The starting design is a nanobody directed at a pentapeptide repeat protein from Acinetobacter. All structures and outcomes here are in silico predictions from a model, not measurements. Residues are numbered sequentially along each chain, not by an antibody scheme.

Target: MNIKEKSLTKYRIDLRNDVVNILGPNLELNECEIISNCETEAIAIAGIKMNGGVFEQNRSLVNFNFEKAHFNNVLFKGNYIGCDFGDWDLEERSSISNCDFSLALLDGCRFLRCDPNYIQFPKWPCFTIISPCEARQYVLSRNWPEKIGVILSIYTDTDPECVAVTGDASRIAKKNRITLLELRELLLKIPNILIVD

Starting nanobody: QVQLQESGGGLVQAGGSLRLSCAASERSLSTYSMGWFRQAPGREREFLAQIAWFMGNTYYAESVKDRTTISRDNAKNTVYLEMNNLNADDTGIYFCAASKRRRALKVEKYVYWGQGTQVTVSS

The nanobody engages with all three loops. CDR1 lies by target Asp157 and Asp159, while Trp53 and Phe54 of CDR2 cover a patch including target Ile154 and Tyr155. CDR3 presents a basic run, Lys100 to Arg103, to a surface bearing target Glu67, Asp84 and Asp159. Each mutant is compared with the parent sequence, the best design up to that point.

## Mutant 1

Binder Ala52, which grazes target Asn63, goes to Leu. Arg103, which rests on target Thr40 and Glu41 and hydrogen-bonds to Asn65 through its backbone, goes to Ser. Predicted affinity decreases sharply. No reliable pose emerges, so lost packing at 103 and crowding at 52 are only possible explanations.

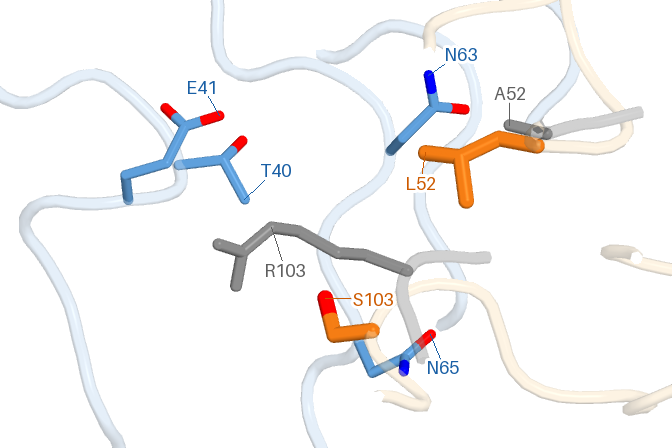
Arg103 to Ser and Ala52 to Leu near target Glu41, Asn63 and Asn65, with old side chains gray, new ones orange and target residues blue. Dashes in these pictures mark polar contacts in a single prediction; the text goes by what most predictions agree on, which may be fewer bonds.

## Mutant 2

Binder Tyr32, with no stable target contact, changes to Arg, and Arg102 to Lys. Arg102 forms a salt bridge with target Asp84 and hydrogen bonds with the backbone of Gly82 and Gly108. The mutant is a much poorer predicted binder, with no dependable pose. Lysine keeps the charge, but probably cannot reproduce the spread of hydrogen bonds from arginine's flat guanidinium group.

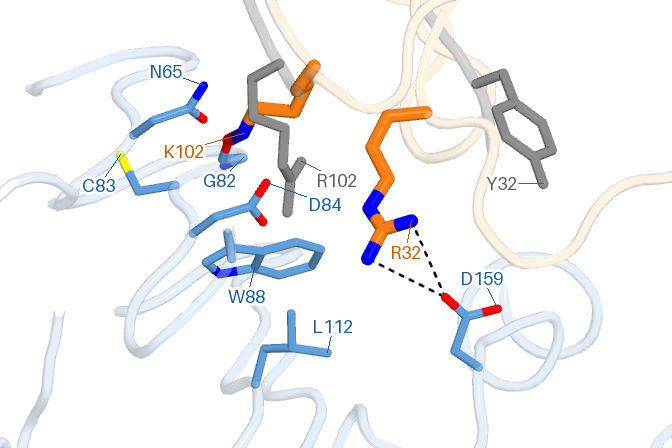
Arg102 to Lys and Tyr32 to Arg, with target Gly82, Asp84 and Trp88.

## Mutant 3

Binder Tyr32 and Tyr59 both become His; only Tyr59 reaches the target, brushing Glu41 and Asn63. This mutant scores below the parent sequence. Its placement is uncertain, and such sparse original contacts do not explain the loss.

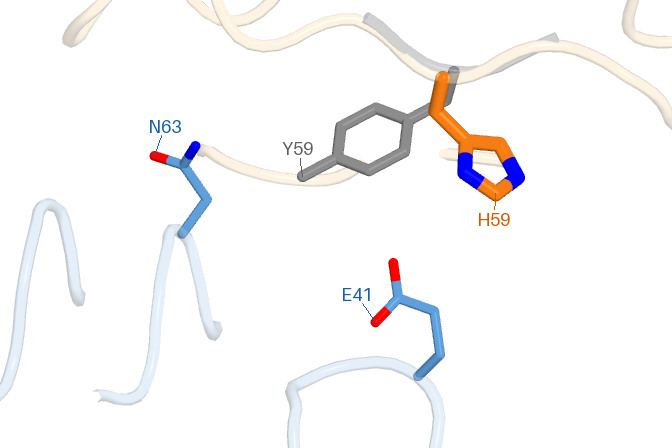
Tyr59 to His beside target Glu41 and Asn63.

## Mutant 4

The substitutions are Ala52 to Gln, beside target Asn63, and Arg103 to Lys, against target Thr40 and Glu41. Together they are predicted to diminish binding greatly, and the model cannot settle on a pose. Keeping a positive charge at 103 is not enough here, though the glutamine could be responsible.

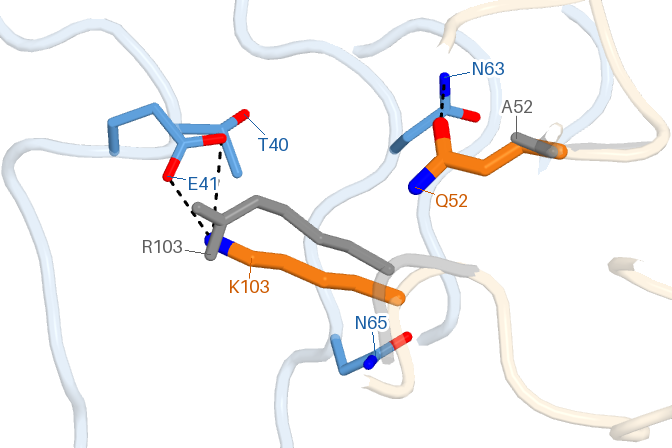
Arg103 to Lys and Ala52 to Gln near target Thr40, Glu41 and Asn63.

## Mutant 5

Binder Arg27, paired with target Asp159, becomes Tyr, and Arg102, paired with target Asp84, becomes His. Predicted affinity decreases steeply, leaving no trustworthy pose. Removing positive charge from opposite these carboxylates is a likely cause.

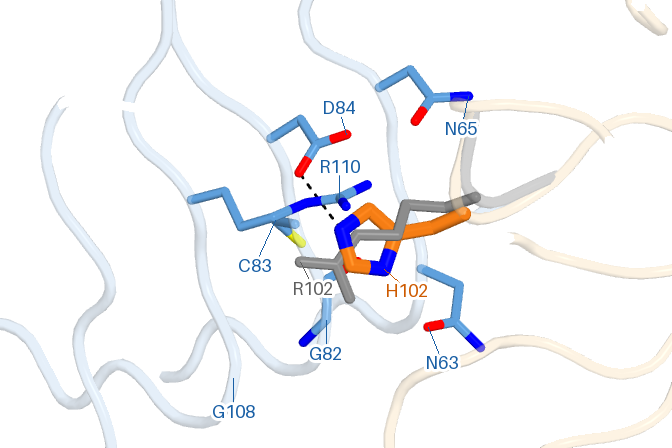
Arg102 to His among target Gly82, Asp84 and Gly108.

## Mutant 6

Binder Ser28, in glancing contact with target Asp157, goes to Tyr, and Ala52, by target Asn63, goes to Ile. The result is a far better predicted binder and becomes the parent sequence.

The pose shifts. Tyr28 lies along target Thr158, Asp159 and Pro160, and Ile52 packs against Asn63. The backbone of binder residues 28 to 30 gains hydrogen bonds to target Asp157 and Arg110, while Arg27 loses its salt bridge. Better filling at either position may drive this reseating.

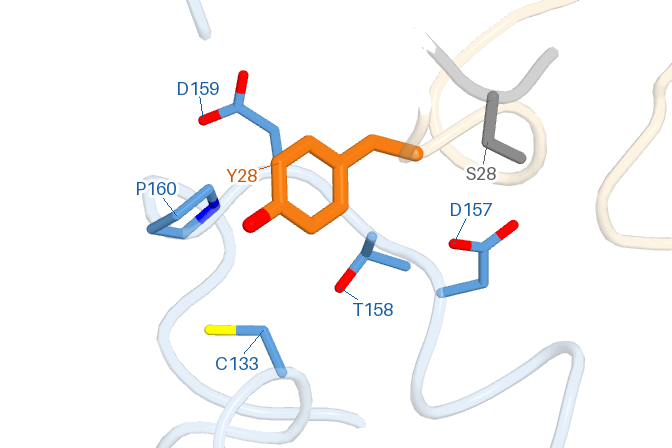
Ser28 to Tyr along target Asp157 to Pro160, with the old binder laid onto the new pose.

## Mutant 7

Tyr28 on the target's Asp157 loop goes to Thr, Met55 against target Gly82 to His, Tyr59 (now hydrogen-bonded to target Asn63) to Ser, and Arg102 at target Asp84 to Tyr. The mutant scores far below the parent sequence and has no convincing pose. Losing the Arg102 network is a plausible cause, but the substitutions cannot be separated.

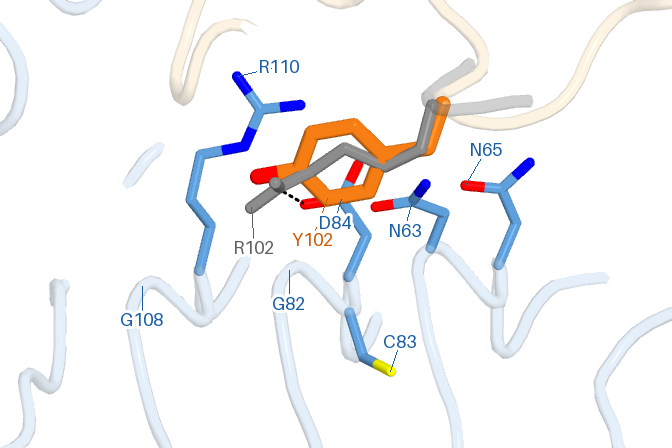
Arg102 to Tyr near target Gly82, Asp84 and Arg110.

## Mutant 8

Binder Thr31 changes to Asp and Lys100 to Arg. Both old residues touch target Trp88 and Asp159, the lysine forming a salt bridge with the latter. Predicted affinity decreases.

Arg100 keeps the lysine's contacts. Asp31 pairs with target Arg110 but sits near the like-charged Asp159, and binder Tyr28 and Ser30 each lose some contact. In this setting, the new salt bridge may not repay those costs.

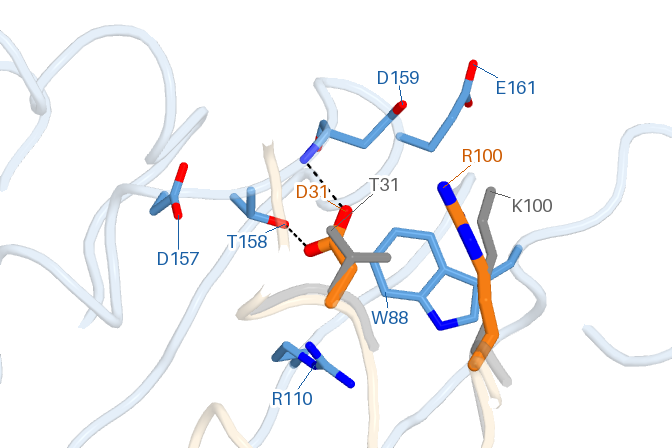
Thr31 to Asp and Lys100 to Arg around target Trp88, Arg110 and Asp159.

## Mutant 9

Binder Ser30, nestled against target Ile154 and Asp157, becomes Tyr, and Arg102, at target Asp84, becomes Lys. The pair is predicted to diminish binding severely, and no pose is credible. The ring may crowd a snug site, and lysine may again be an inadequate stand-in for arginine.

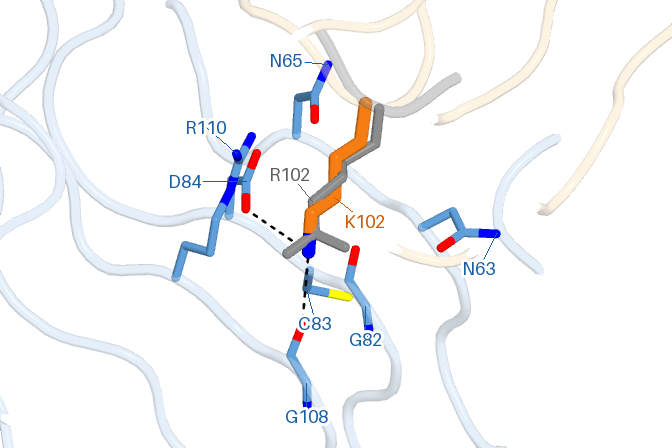
Arg102 to Lys beside target Gly82, Asp84 and Gly108.

## Mutant 10

Ile52, against target Asn63, is shortened to Val, and Lys100, at target Trp88 and Asp159, goes to Arg. This is a poorer predicted binder. Arg100 adds a salt bridge to target Glu161, but Val52 hardly reaches Asn63, suggesting that isoleucine's extra carbon provides useful packing.

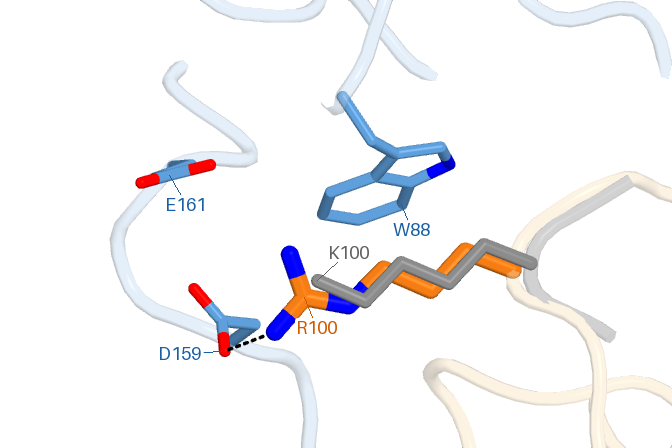
Lys100 to Arg with target Trp88, Asp159 and Glu161.

## Mutant 11

Binder Leu29 and Ser30, whose backbones bond to target Asp157, both become Arg. Tyr59 at target Asn63 becomes His, and Lys100 at target Asp159 becomes Gln. Predicted affinity decreases markedly, and the pose is undetermined. Long side chains may disrupt the close fit of CDR1, and glutamine cannot form the lysine's salt bridge.

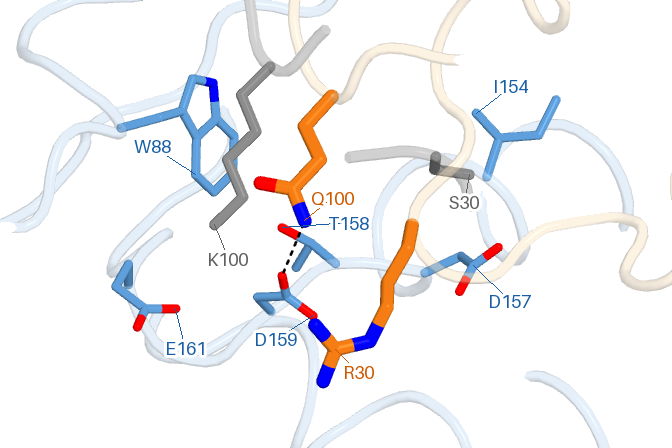
Lys100 to Gln and Ser30 to Arg near target Ile154, Asp157 and Asp159.

## Mutant 12

Met55, resting on target Gly82, goes to Asn, and Lys100, at target Trp88 and Asp159, goes to Arg. The combination is predicted to boost binding, and both substitutions are carried forward.

Asn55 hydrogen-bonds to target Asn63, as the backbone of binder Arg103 now does, and the Arg100 backbone bonds to target Arg110. Binder Tyr28 loses part of its contact. Because Arg100 also appeared in two poorer mutants, the amide at 55 is the likelier contributor, though it is not tested alone.

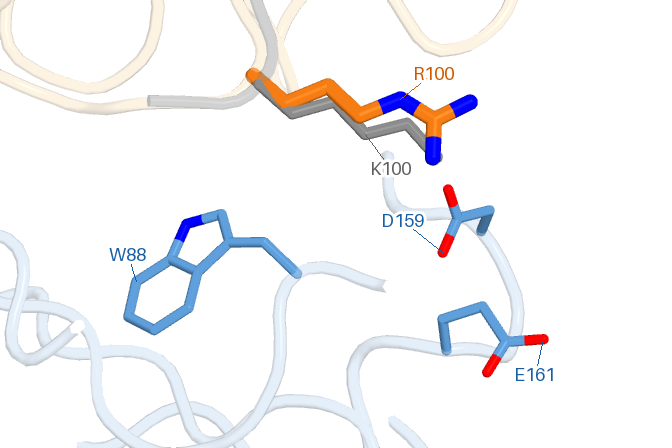
Lys100 to Arg near target Trp88, Asp159 and Glu161.

## Mutant 13

Tyr28, on target Thr158 and Asp159, returns to Ser, and Thr31, backbone-bonded to target Arg110, goes to Asp. Phe54, on target Gly108, Ile154, Tyr155 and Val165, goes to Met, and Val111, without steady contact, to Ala. The mutant scores above the parent sequence and replaces it.

Ser28 hydrogen-bonds to target Asp157, and binder Arg27 regains Asp159. Asp31 pairs with target Arg110 and bonds to Thr158, while flexible Met54 covers much of the old patch plus Arg110. Ala111 still has no partner. Asp31 belonged to a poorer mutant earlier, so either context matters or the gain comes from its companions.

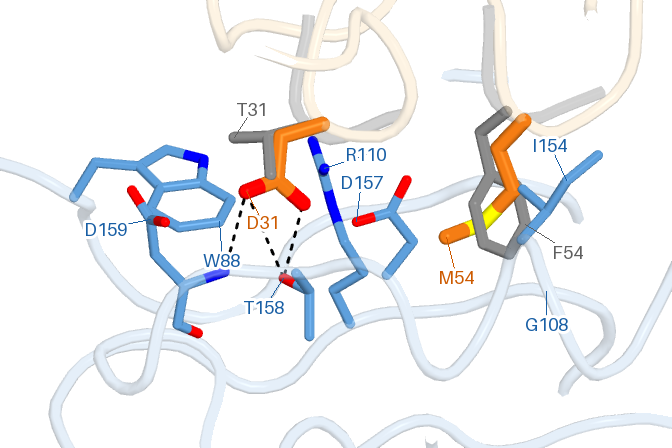
Thr31 to Asp and Phe54 to Met around target Arg110, Ile154 and Thr158.

## Mutant 14

Asp31 (paired with target Arg110) and Arg102 (paired with target Asp84) both become Asn. Ile52 and Asn55, each contacting target Asn63, become Leu and Val respectively. This is a much poorer predicted binder.

Leu52 still packs against Asn63, but Val55 has no stable contact. The new asparagines offer hydrogen bonds where there were salt bridges, and Asn102 misses target Gly108. These weakened polar contacts probably contribute to the drop.

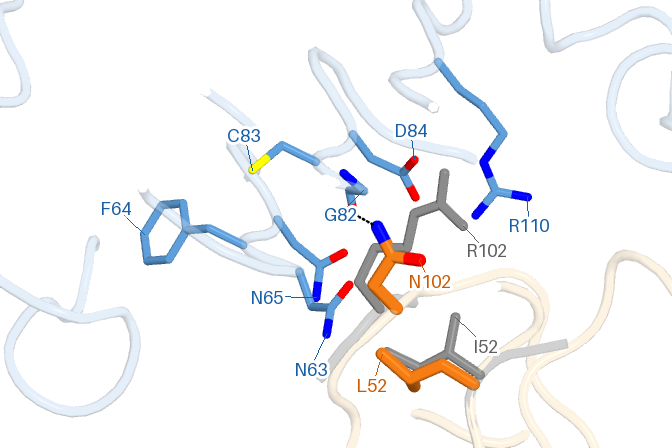
Arg102 to Asn and Ile52 to Leu near target Asn63, Gly82 and Asp84.

## Mutant 15

Ser28, bonded to target Asp157, goes to Arg. Arg101, which lies on target Asn65 and pairs with Glu67, goes to Leu. Predicted affinity is essentially unchanged, and the parent sequence stays.

Arg28 gains a salt bridge to Asp157 but approaches target Arg136. Leu101 keeps the packing, shedding both the salt bridge and an unfavorable proximity to target Arg93. The gains and losses may cancel.

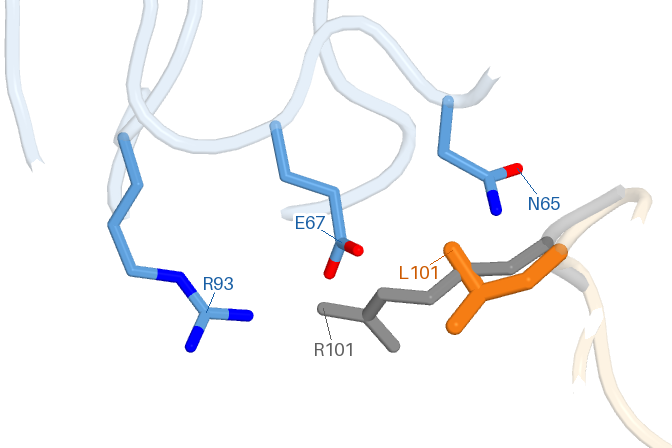
Arg101 to Leu beside target Asn65, Glu67 and Arg93.

## Mutant 16

Binder Ser30 and Asn55, hydrogen-bonded to target Asp157 and Asn63 respectively, become Lys and Leu. The mutant scores far below the parent sequence.

Lys30 does form a salt bridge with Asp157. However, Leu55 only skims the target, and binder Arg102 loses its packing against Asp84. The missing hydrogen bond at 55 or the added bulk at 30 could be responsible.

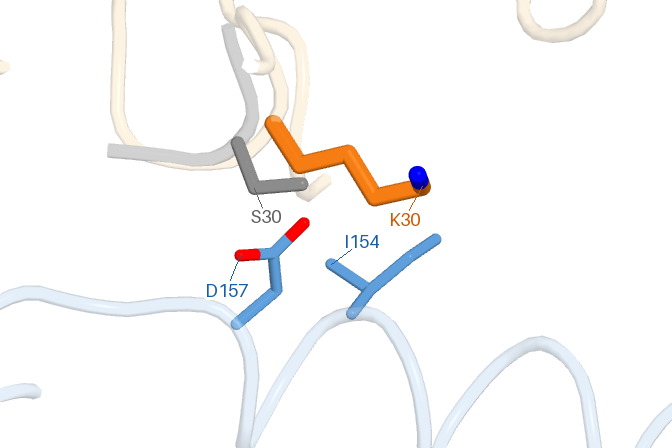
Ser30 to Lys beside target Ile154 and Asp157.

## Mutant 17

Asp31, in contact with target Trp88, Arg110 and Thr158, goes to Gly, and Asn57, bonded to target Asn63, goes to Asp. Predicted binding holds about level, so neither substitution is kept.

Asp57 preserves the hydrogen bond, and the Gly31 backbone bonds to target Arg110 and Asp157. The Asp31 side chain appears dispensable, perhaps because its removal relieves repulsion from target Asp159, and binder Arg100 and Arg101 pick up further salt bridges.

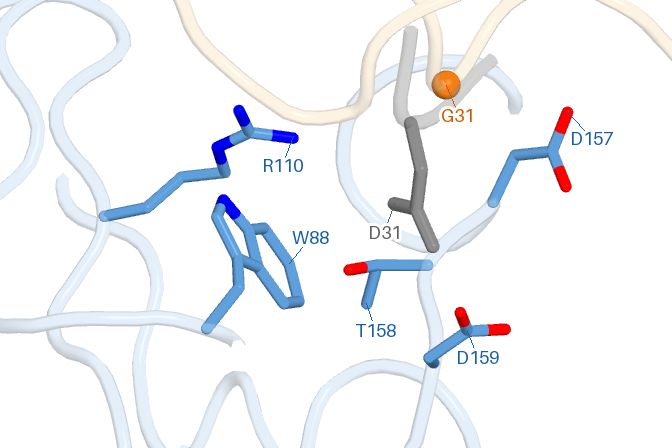
Asp31 to Gly near target Trp88, Arg110 and Asp159.

## What the target asks of a binder

The best design is mutant 13, a far better predicted binder than the start, with a confidently modelled interface. It carries Asp31, Ile52, Met54, Asn55, Arg100 and Ala111.

Its sequence: QVQLQESGGGLVQAGGSLRLSCAASERSLSDYSMGWFRQAPGREREFLAQIIWMNGNTYYAESVKDRTTISRDNAKNTVYLEMNNLNADDTGIYFCAASRRRRALKVEKYAYWGQGTQVTVSS

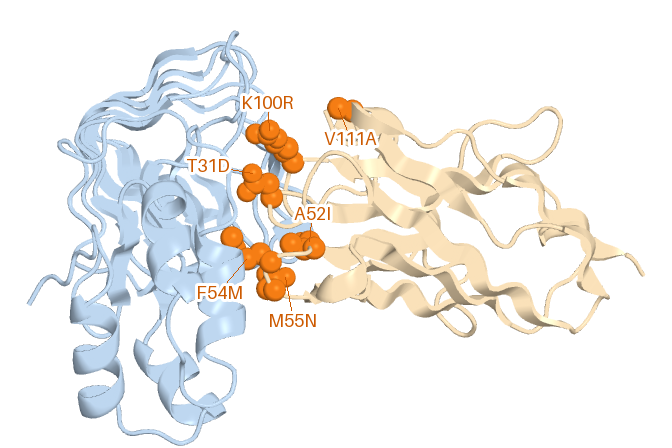
The whole final complex, target pale blue and binder pale orange, with side chains that differ from the start as orange spheres.

The predictions favor arginine at binder position 102, linking target Asp84 to the backbone of Gly82 and Gly108. Every mutant replacing it fares much worse, although all carry other substitutions. They also support keeping Arg103 near target Glu41 and a positive charge at 100 facing Asp159.

Around target Asn63, the favored arrangement is isoleucine packing from binder position 52, with hydrogen-bonding side chains at 55, 57 and 59. Methionine at 54 suits the patch at target Ile154 and Tyr155. CDR1 is best kept close to target Asp157, with a small serine at 30, while binder positions 28, 31 and 101 tolerate more variety.

The predictions argue against bulk at 30, valine or leucine at 55, and lysine as a substitute for Arg102. They also caution against trusting an added salt bridge, since several mutants gain one and still have lower predicted affinity.